Sequence changes in a nanobody designed against a PqqD family protein

The target was a PqqD family protein from a Methanophagales archaeon.

Target sequence: MAEVINKKGELAKNQDGTVVLVNEKEQAFQADEPIIAIWQMCDGTRTKEDISTIVIEQTSMTTEDAEKLVSDIIGKLKEVELVT

Starting nanobody, numbered sequentially along the chain: QVQLVESGGGSVQAGGSLRLSCAASGSHYRIYRMGWFRQAPGKEREGVAALRLFNMRKYYANSVKGRFTVSLDNAKNTVYLQMNSLKPEDTALYYCAAKLFGIGPIGGIEEDVYWGQGTQVTVSA

Predicted complex (target, then binder):
């Protein structure tokens, strides 16, 4: 029984076309592609395990590495208030 | 953090082949991009080939397209550079590099890039 992950904030573009994530405090962040992709998967219906399964399907990562990756990225997103 | 160990360098005659290996350890699951750079004496270091590990997209310098192939063995956390049809111009010290993914303020993402020690490739005429 695992908690679903809810993204917070919005995807936006700066004037120069740079893609950014903006939290509910209107702080803007740049992120590498894996972080943005996982943030977009946090749609309120998926647990960390669900997200890890998607990562395994989209990459050639082992289950163990995918779980570590997803956990690390979710932690980083929590630190900047982009997920609950 | 991440440690990178290259191997597979050596001497070969023009037209020959070599395969370079770069084994990653530590926090390797955080690697976003791995690649190969080279530096010949008196020249600037240049990118040769790279792999984006999240989507497996591959990139090659124009001078090596069709001759070099980059690949990944996830079980060994090792990136390979297969070098075919080698030319004297390919003679260089070859470095493996890895970039970890990050998030930060606009303009403030630090590039966490890790480098190996390098492996020599020498191609004689």
């Amino acid at each position: 029984m695992a908690e679903v992950i809810n993204k917070k904030g919005e995807l936006a573009k700066n004037q120069d076309g740079t893609v950014v994530l903006v939290n509910e405090k209107e702080q803007a962040f740049q992120a590498d592609e894996p972080i943005i992709a996982i943030w977009q998967m946090c749609d309120g219906t998926r647990t960390k395990e669900d997200i890890s399964t998607i990562v395994i399907e989209q990459t050639s990562m082992t289950t163990e590495d995918a779980e570590k990756l997803v956990s690390d990225i979710i932690g980083k997103l929590k630190e900047v208030e982009l997920v609950t | 953090q991440v440690q990178l160990v290259e191997s597979g360098g050596g001497s070969v005659q023009a037209g020959g082949s070599l395969r370079l290996s770069c084994a990653a350890s530590g926090s390797h699951y955080r690697i976003y991009r791995m690649g190969w750079f080279r530096q010949a004496p008196g020249k600037e270091r240049e990118g040769v080939a790279a792999l984006r590990l999240f989507n497996m997209r591959k990139y090659y310098a124009n001078s090596v397209k069709g001759r070099f192939t980059v690949s990944l063995d996830n079980a060994k956390n090792t990136v390979y550079l297969q070098m075919n049809s080698l030319k004297p111009e390919d003679t260089a010290l070859y470095y493996c590099a890895a970039k970890l993914f990050g998030i930060g303020p606009i303009g403030g993402i630090e590039e966490d890039v890790y480098w190996g020690q390098g492996t020599q490739v020498t191609v004689s005429a």

All structures and effects on binding were predicted by computation, and none was measured.

The first mutant carried tryptophan in place of Arg30 in CDR1, with asparagine in place of Phe54 and arginine in place of Asn55 in CDR2. It was a poorer predicted binder than the starting design, which remained the incumbent. Trp30 traded a salt bridge to target Asp72 for a hydrogen bond and packing, and Asn54 gave up the contact with target Pro34. Arg55 gained a salt bridge to target Glu33, which apparently did not offset these losses.

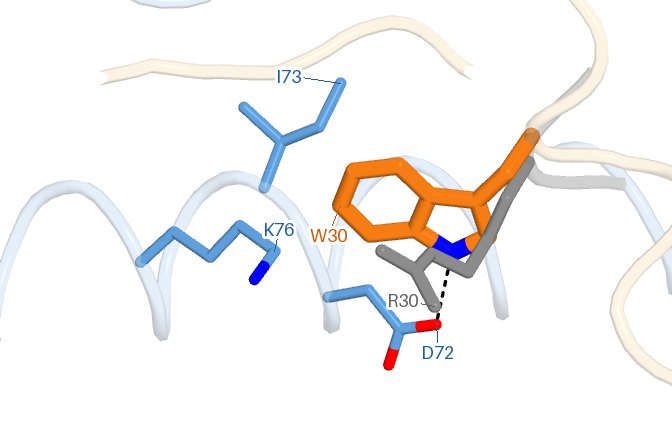
Tryptophan in place of Arg30 near target Asp72, Ile73 and Lys76, with the old side chain gray, the new one orange and target residues blue. In every panel, a dashed line is a polar contact in that particular model; only those that persist from model to model count as bonds in the text.

Methionine in place of Tyr32 in CDR1 left the prediction about level. Both side chains lay against target Asp32 and Pro34, suggesting that this contact did not require an aromatic ring. The change was not kept.

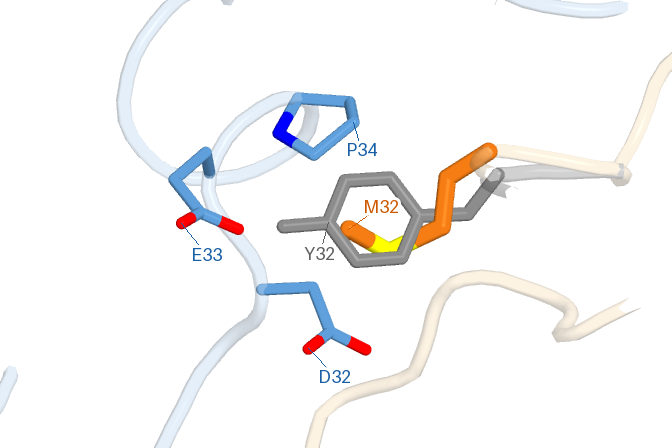
Methionine in place of Tyr32, beside target Asp32, Glu33 and Pro34.

A mutant with threonine in place of His28 in CDR1, and serine in place of Ile103 and tyrosine in place of Ile106 in CDR3, came out far behind in the prediction. It could not be placed reliably on the target. In the incumbent, His28 hydrogen-bonded to target Asp65, Ile103 sat among target Phe29, Ala31, Ile35 and Lys76, and Ile106 covered target Val20 and Ala28. Disruption of that largely nonpolar packing was a plausible cause.

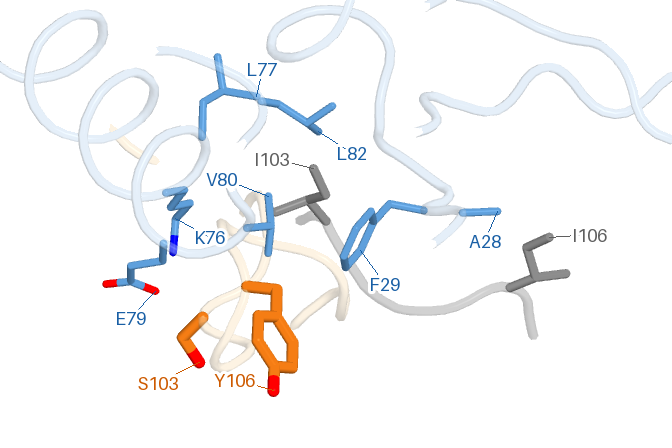
Serine in place of Ile103 and tyrosine in place of Ile106, overlaid on the incumbent's pose near target Ala28, Phe29 and Lys76.

Combining tyrosine in place of Ile103, methionine in place of Pro105 and phenylalanine in place of Ile106 gave a much poorer predicted binder, with no dependable model of the complex. Pro105 had only grazed the target strand from Ala28 to Gln30. The larger side chains may have fitted badly along it, although their effects could not be separated.

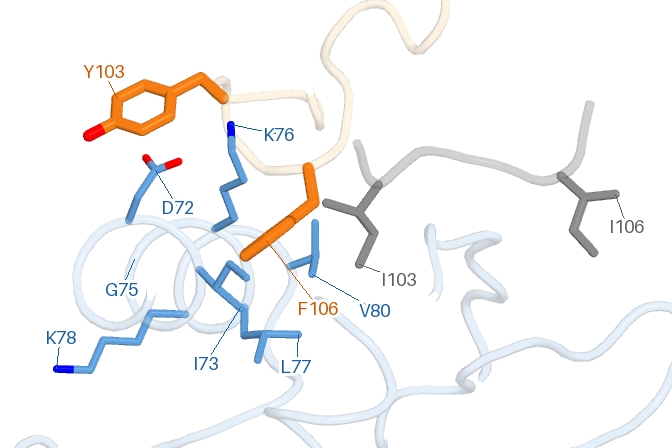
Tyrosine in place of Ile103 and phenylalanine in place of Ile106, overlaid on the incumbent's pose near target Lys76, Leu77 and Val80.

With glycine in place of both Arg30 and Tyr32, and serine in place of Gly102 in CDR3, the nanobody underperformed in silico. Ser102 kept the backbone hydrogen bonds to target Asp32 and also bonded to it through its side chain. The glycines, however, removed the salt bridge to target Asp72 and the packing against target Asp32 and Pro34, and may have loosened CDR1.

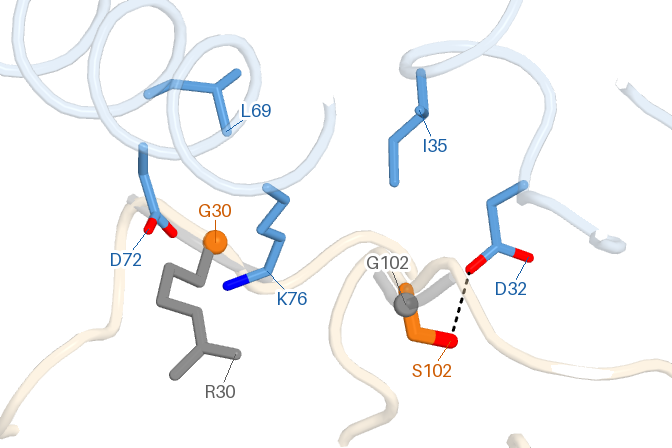
Serine in place of Gly102 and glycine in place of Arg30, with target Asp32, Leu69 and Asp72.

Tyrosine in place of Ile103, tested alone, came out behind in the prediction. The ring retained all of isoleucine's partners and also reached target Val80, so lost contacts did not explain the result. This site between a target strand and helices may have suited a compact, branched side chain better than a large ring with a polar tip.

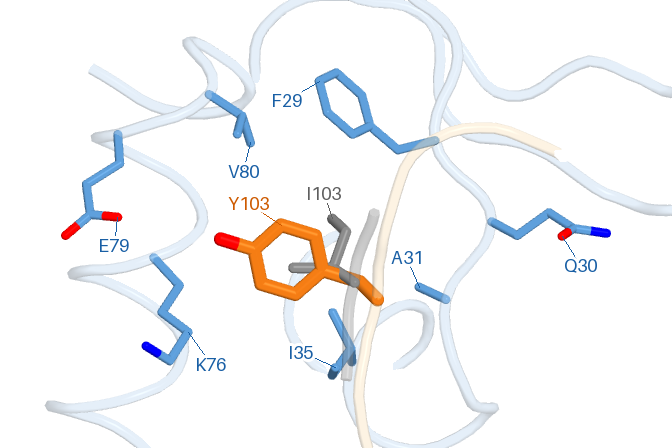
Tyrosine in place of Ile103, among target Phe29, Ala31, Ile35, Lys76 and Val80.

Aspartate in place of Gly102 performed about as well as the incumbent in silico and was not retained. The backbone bonds to target Asp32 persisted, and the carboxylate formed a salt bridge with target Lys76. The cost of stripping water from the charges may have cancelled that gain.

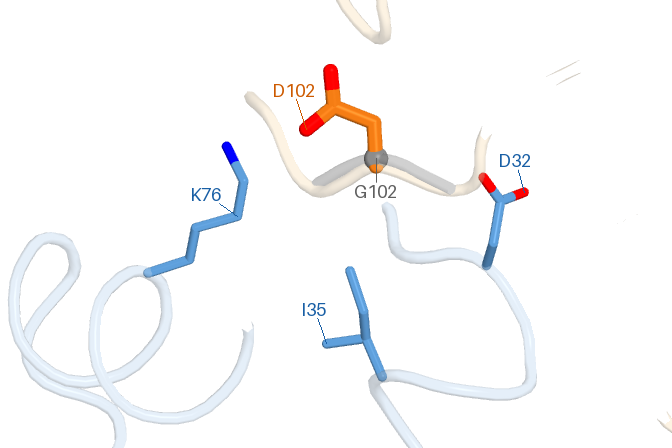
Aspartate in place of Gly102, near target Asp32, Ile35 and Lys76.

The next mutant had leucine in place of Tyr29, phenylalanine in place of Leu53 and alanine in place of Leu100, one change in each CDR. It was a poorer predicted binder. Leu29 still met Asp65 and Lys68 on a target helix but no longer reached Leu69. Nearby, binder His28 lost its hydrogen bond and Arg30 its salt bridge to the same helix. Positions 53 and 100 made little contact before or after, which pointed tentatively to CDR1.

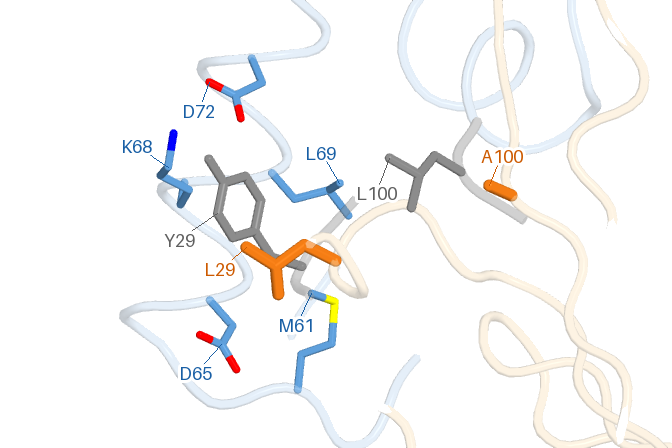
Leucine in place of Tyr29 and alanine in place of Leu100, with target Asp65, Lys68 and Leu69.

Leucine in place of Phe54, alanine in place of Ile106 and leucine in place of Gly107 together underperformed in silico. Leu54 preserved the contact with target Pro34. Ala106 gained a backbone hydrogen bond to target Ala28, but its short side chain lost target Val20. Next to it, Leu107 lacked the backbone bond that glycine had made to target Gln30.

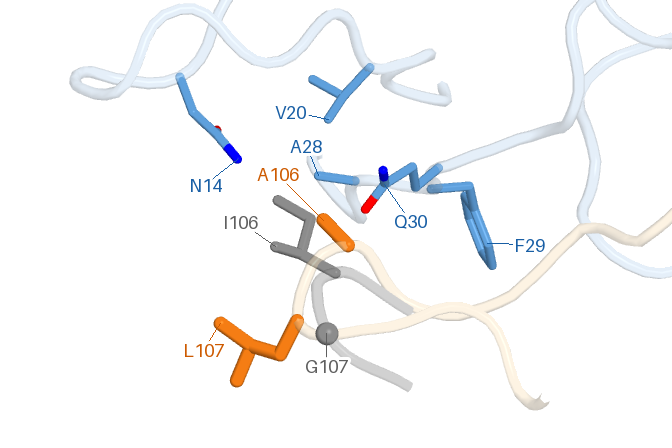
Alanine in place of Ile106 and leucine in place of Gly107, near target Val20, Ala28 and Gln30.

A mutant bearing isoleucine in place of Tyr29, aspartate in place of Phe54 and leucine in place of Ile103 came out behind in the prediction. Ile29 kept tyrosine's partners, although binder His28 lost its hydrogen bond. Asp54 brought a negative charge close to target Glu33, a likely repulsion. Leu103 reached target Leu77 but left Phe29 and Ile35, suggesting that shape mattered there as well as hydrophobicity.

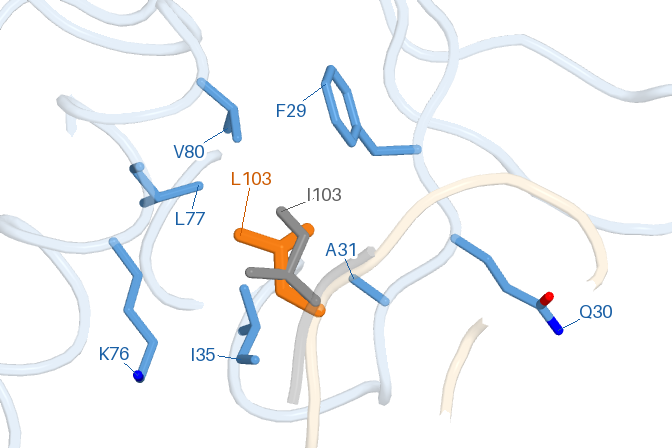
Leucine in place of Ile103, among target Phe29, Ala31, Ile35, Lys76 and Leu77.

Arginine in place of Tyr32, threonine in place of Ile103 and alanine in place of Pro105 produced a far poorer predicted binder. Its position on the target was too uncertain to assign contacts. Threonine branches like isoleucine but is smaller and polar, so it may have matched target Phe29 and Ile35 poorly, though the other changes could also have contributed.

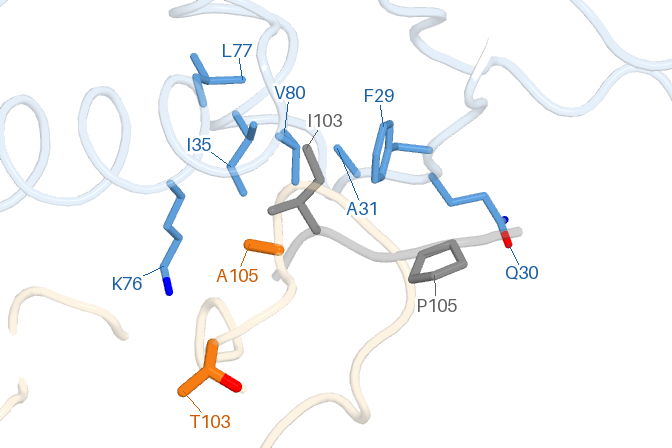
Threonine in place of Ile103 and alanine in place of Pro105, overlaid on the incumbent's pose near target Phe29, Ala31 and Ile35.

Glycine in place of Pro105 roughly tied with the incumbent in the prediction and was not adopted. Either residue only brushed the target strand. Binder Ile106 lost target Val20 and binder Gly107 its bond to target Gln30, while Ile109, further along CDR3, gained contact with target Asp32. The proline ring thus appeared dispensable.

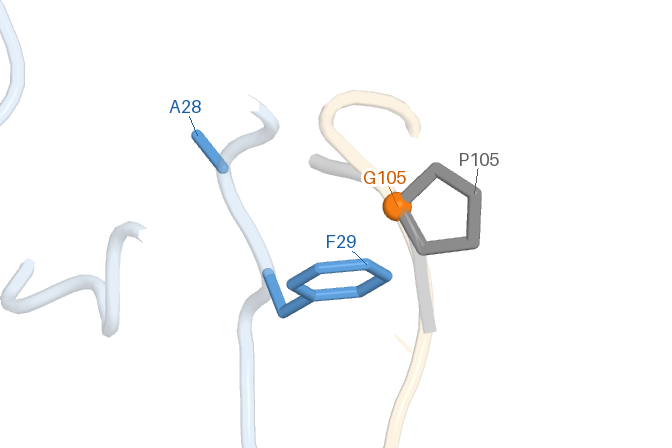
Glycine in place of Pro105, beside target Ala28 and Phe29.

With proline in place of Gly104 in CDR3, the nanobody underperformed in silico by a wide margin. The model retained a backbone bond between position 104 and target Gln30 and added packing along the strand, although binder Gly107 and Ile109 lost their contacts with Gln30. These mixed shifts did not explain so large a drop. Proline may have strained a loop conformation that glycine adopted easily.

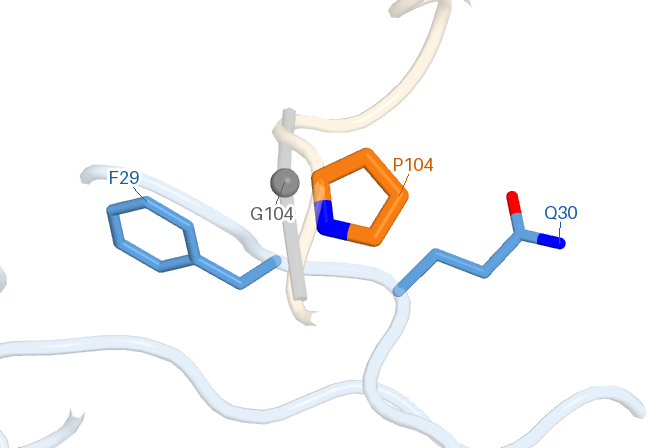
Proline in place of Gly104, beside target Phe29 and Gln30.

Another mutant combined glutamate in place of Tyr32 with two CDR3 changes, leucine in place of Phe101 and threonine in place of Gly102. It came out ahead in the prediction and became the incumbent. Leu101 kept target Asp32 and Ile35, gained Pro34 and relinquished Leu69 and Ile73. Thr102 preserved the backbone bonds to target Asp32, while Glu32 put a like charge near that residue. Further along, binder Pro105 settled against target Phe29 and binder Ile106 made a backbone bond to target Ala28, though Gly107 lost its own bond. A closer fit of CDR3 to the strand may have helped, but no single change could be credited.

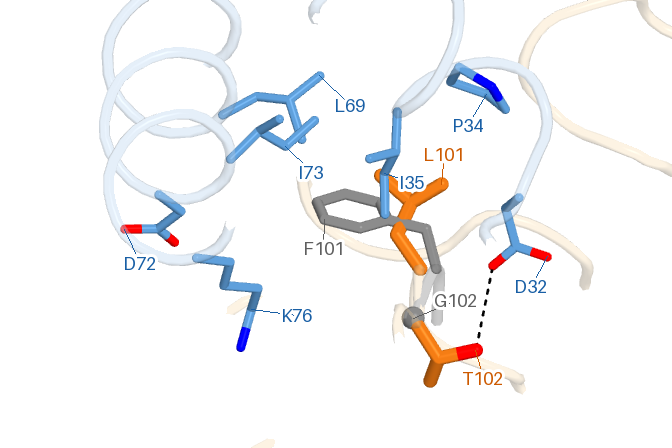
Leucine in place of Phe101 and threonine in place of Gly102, with target Asp32, Pro34, Ile35, Leu69 and Ile73.

On this background, phenylalanine in place of Ile106 made a much poorer predicted binder, for which no reliable complex emerged. Isoleucine had rested on target Val20 and Ala28 while its backbone bonded to Ala28. A rigid aromatic ring probably could not be accommodated in that arrangement.

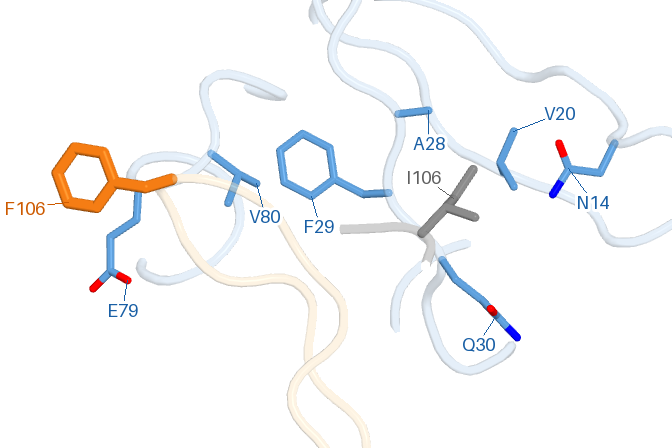
Phenylalanine in place of Ile106, overlaid on the incumbent's pose near target Val20, Ala28 and Gln30.

Lysine in place of Tyr29, proline in place of Phe54 and valine in place of Ile106 together came out far behind in the prediction, leaving the binding geometry unresolved. In the incumbent, Tyr29 lay along the target helix and hydrogen-bonded to its Asp72, while Phe54 touched target Pro34 and Leu69. Removing both rings while shortening residue 106 may have sacrificed too much packing.

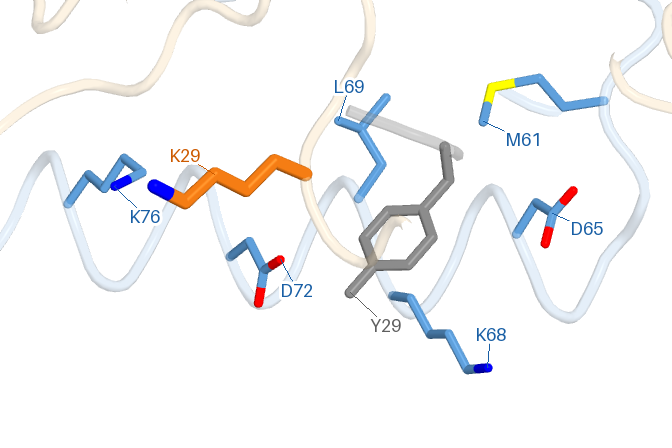
Lysine in place of Tyr29, overlaid on the incumbent's pose near target Asp65, Lys68, Leu69 and Asp72.

Tyrosine in place of Leu101 outperformed the incumbent in silico and was kept. It retained leucine's contacts with target Asp32, Pro34 and Ile35, extended to Leu69, Asp72, Ile73 and Lys76 on the neighboring target helix, and hydrogen-bonded to Asp72. Spanning both surfaces with a ring whose hydroxyl had a partner probably accounted for the gain. Elsewhere, binder Phe54 exchanged target Leu69 for Ala37, and binder Ile106 lost its backbone bond.

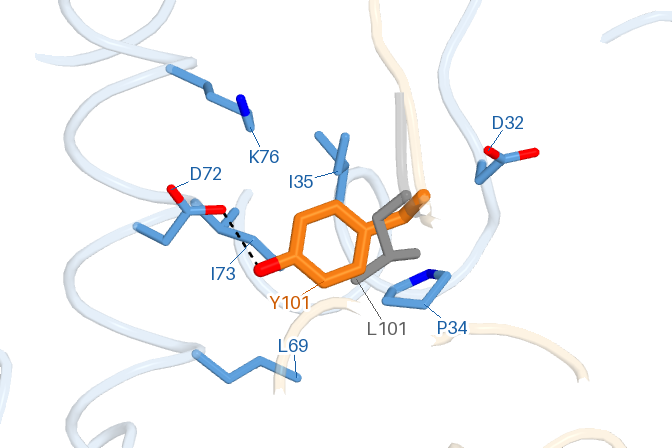
Tyrosine in place of Leu101, among target Pro34, Ile35, Leu69, Asp72, Ile73 and Lys76.

The best design overall therefore carried glutamate in place of Tyr32, tyrosine in place of Phe101 and threonine in place of Gly102. It was a far better predicted binder than the starting nanobody, and its interface was modelled with confidence.

Final sequence: QVQLVESGGGSVQAGGSLRLSCAASGSHYRIERMGWFRQAPGKEREGVAALRLFNMRKYYANSVKGRFTVSLDNAKNTVYLQMNSLKPEDTALYYCAAKLYTIGPIGGIEEDVYWGQGTQVTVSA

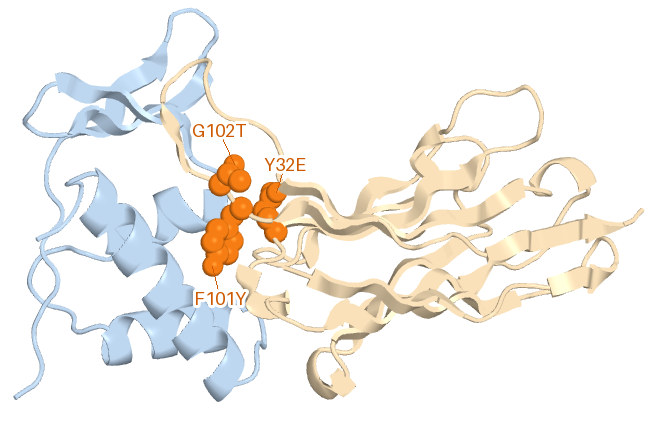
The final complex, with the target pale blue, the binder pale orange and side chains that differ from the start as orange spheres.

For this target, the predictions favored a binder whose CDR3 carried the interface. They favored tyrosine at 101 to bridge the helices, backbone bonds from 102 and 104 to target Asp32 and Gln30, and glycine over proline at 104. Isoleucine was preferred at 103, against target Phe29 and Ile35, and at 106, against target Val20 and Ala28. Binder positions 32, 102 and 105 tolerated some variation. Support came from Tyr29 along the helix, Arg30 paired with target Asp72 and Phe54 on target Pro34, although these were changed only in combinations, and from an untested salt bridge between binder Lys99 and target Asp32. The predictions argued against aromatic rings at 103 or 106 and, less directly, against smaller or polar residues there or the removal of CDR1 contacts with the helix. An added salt bridge or extra packing did not by itself ensure a better predicted binder.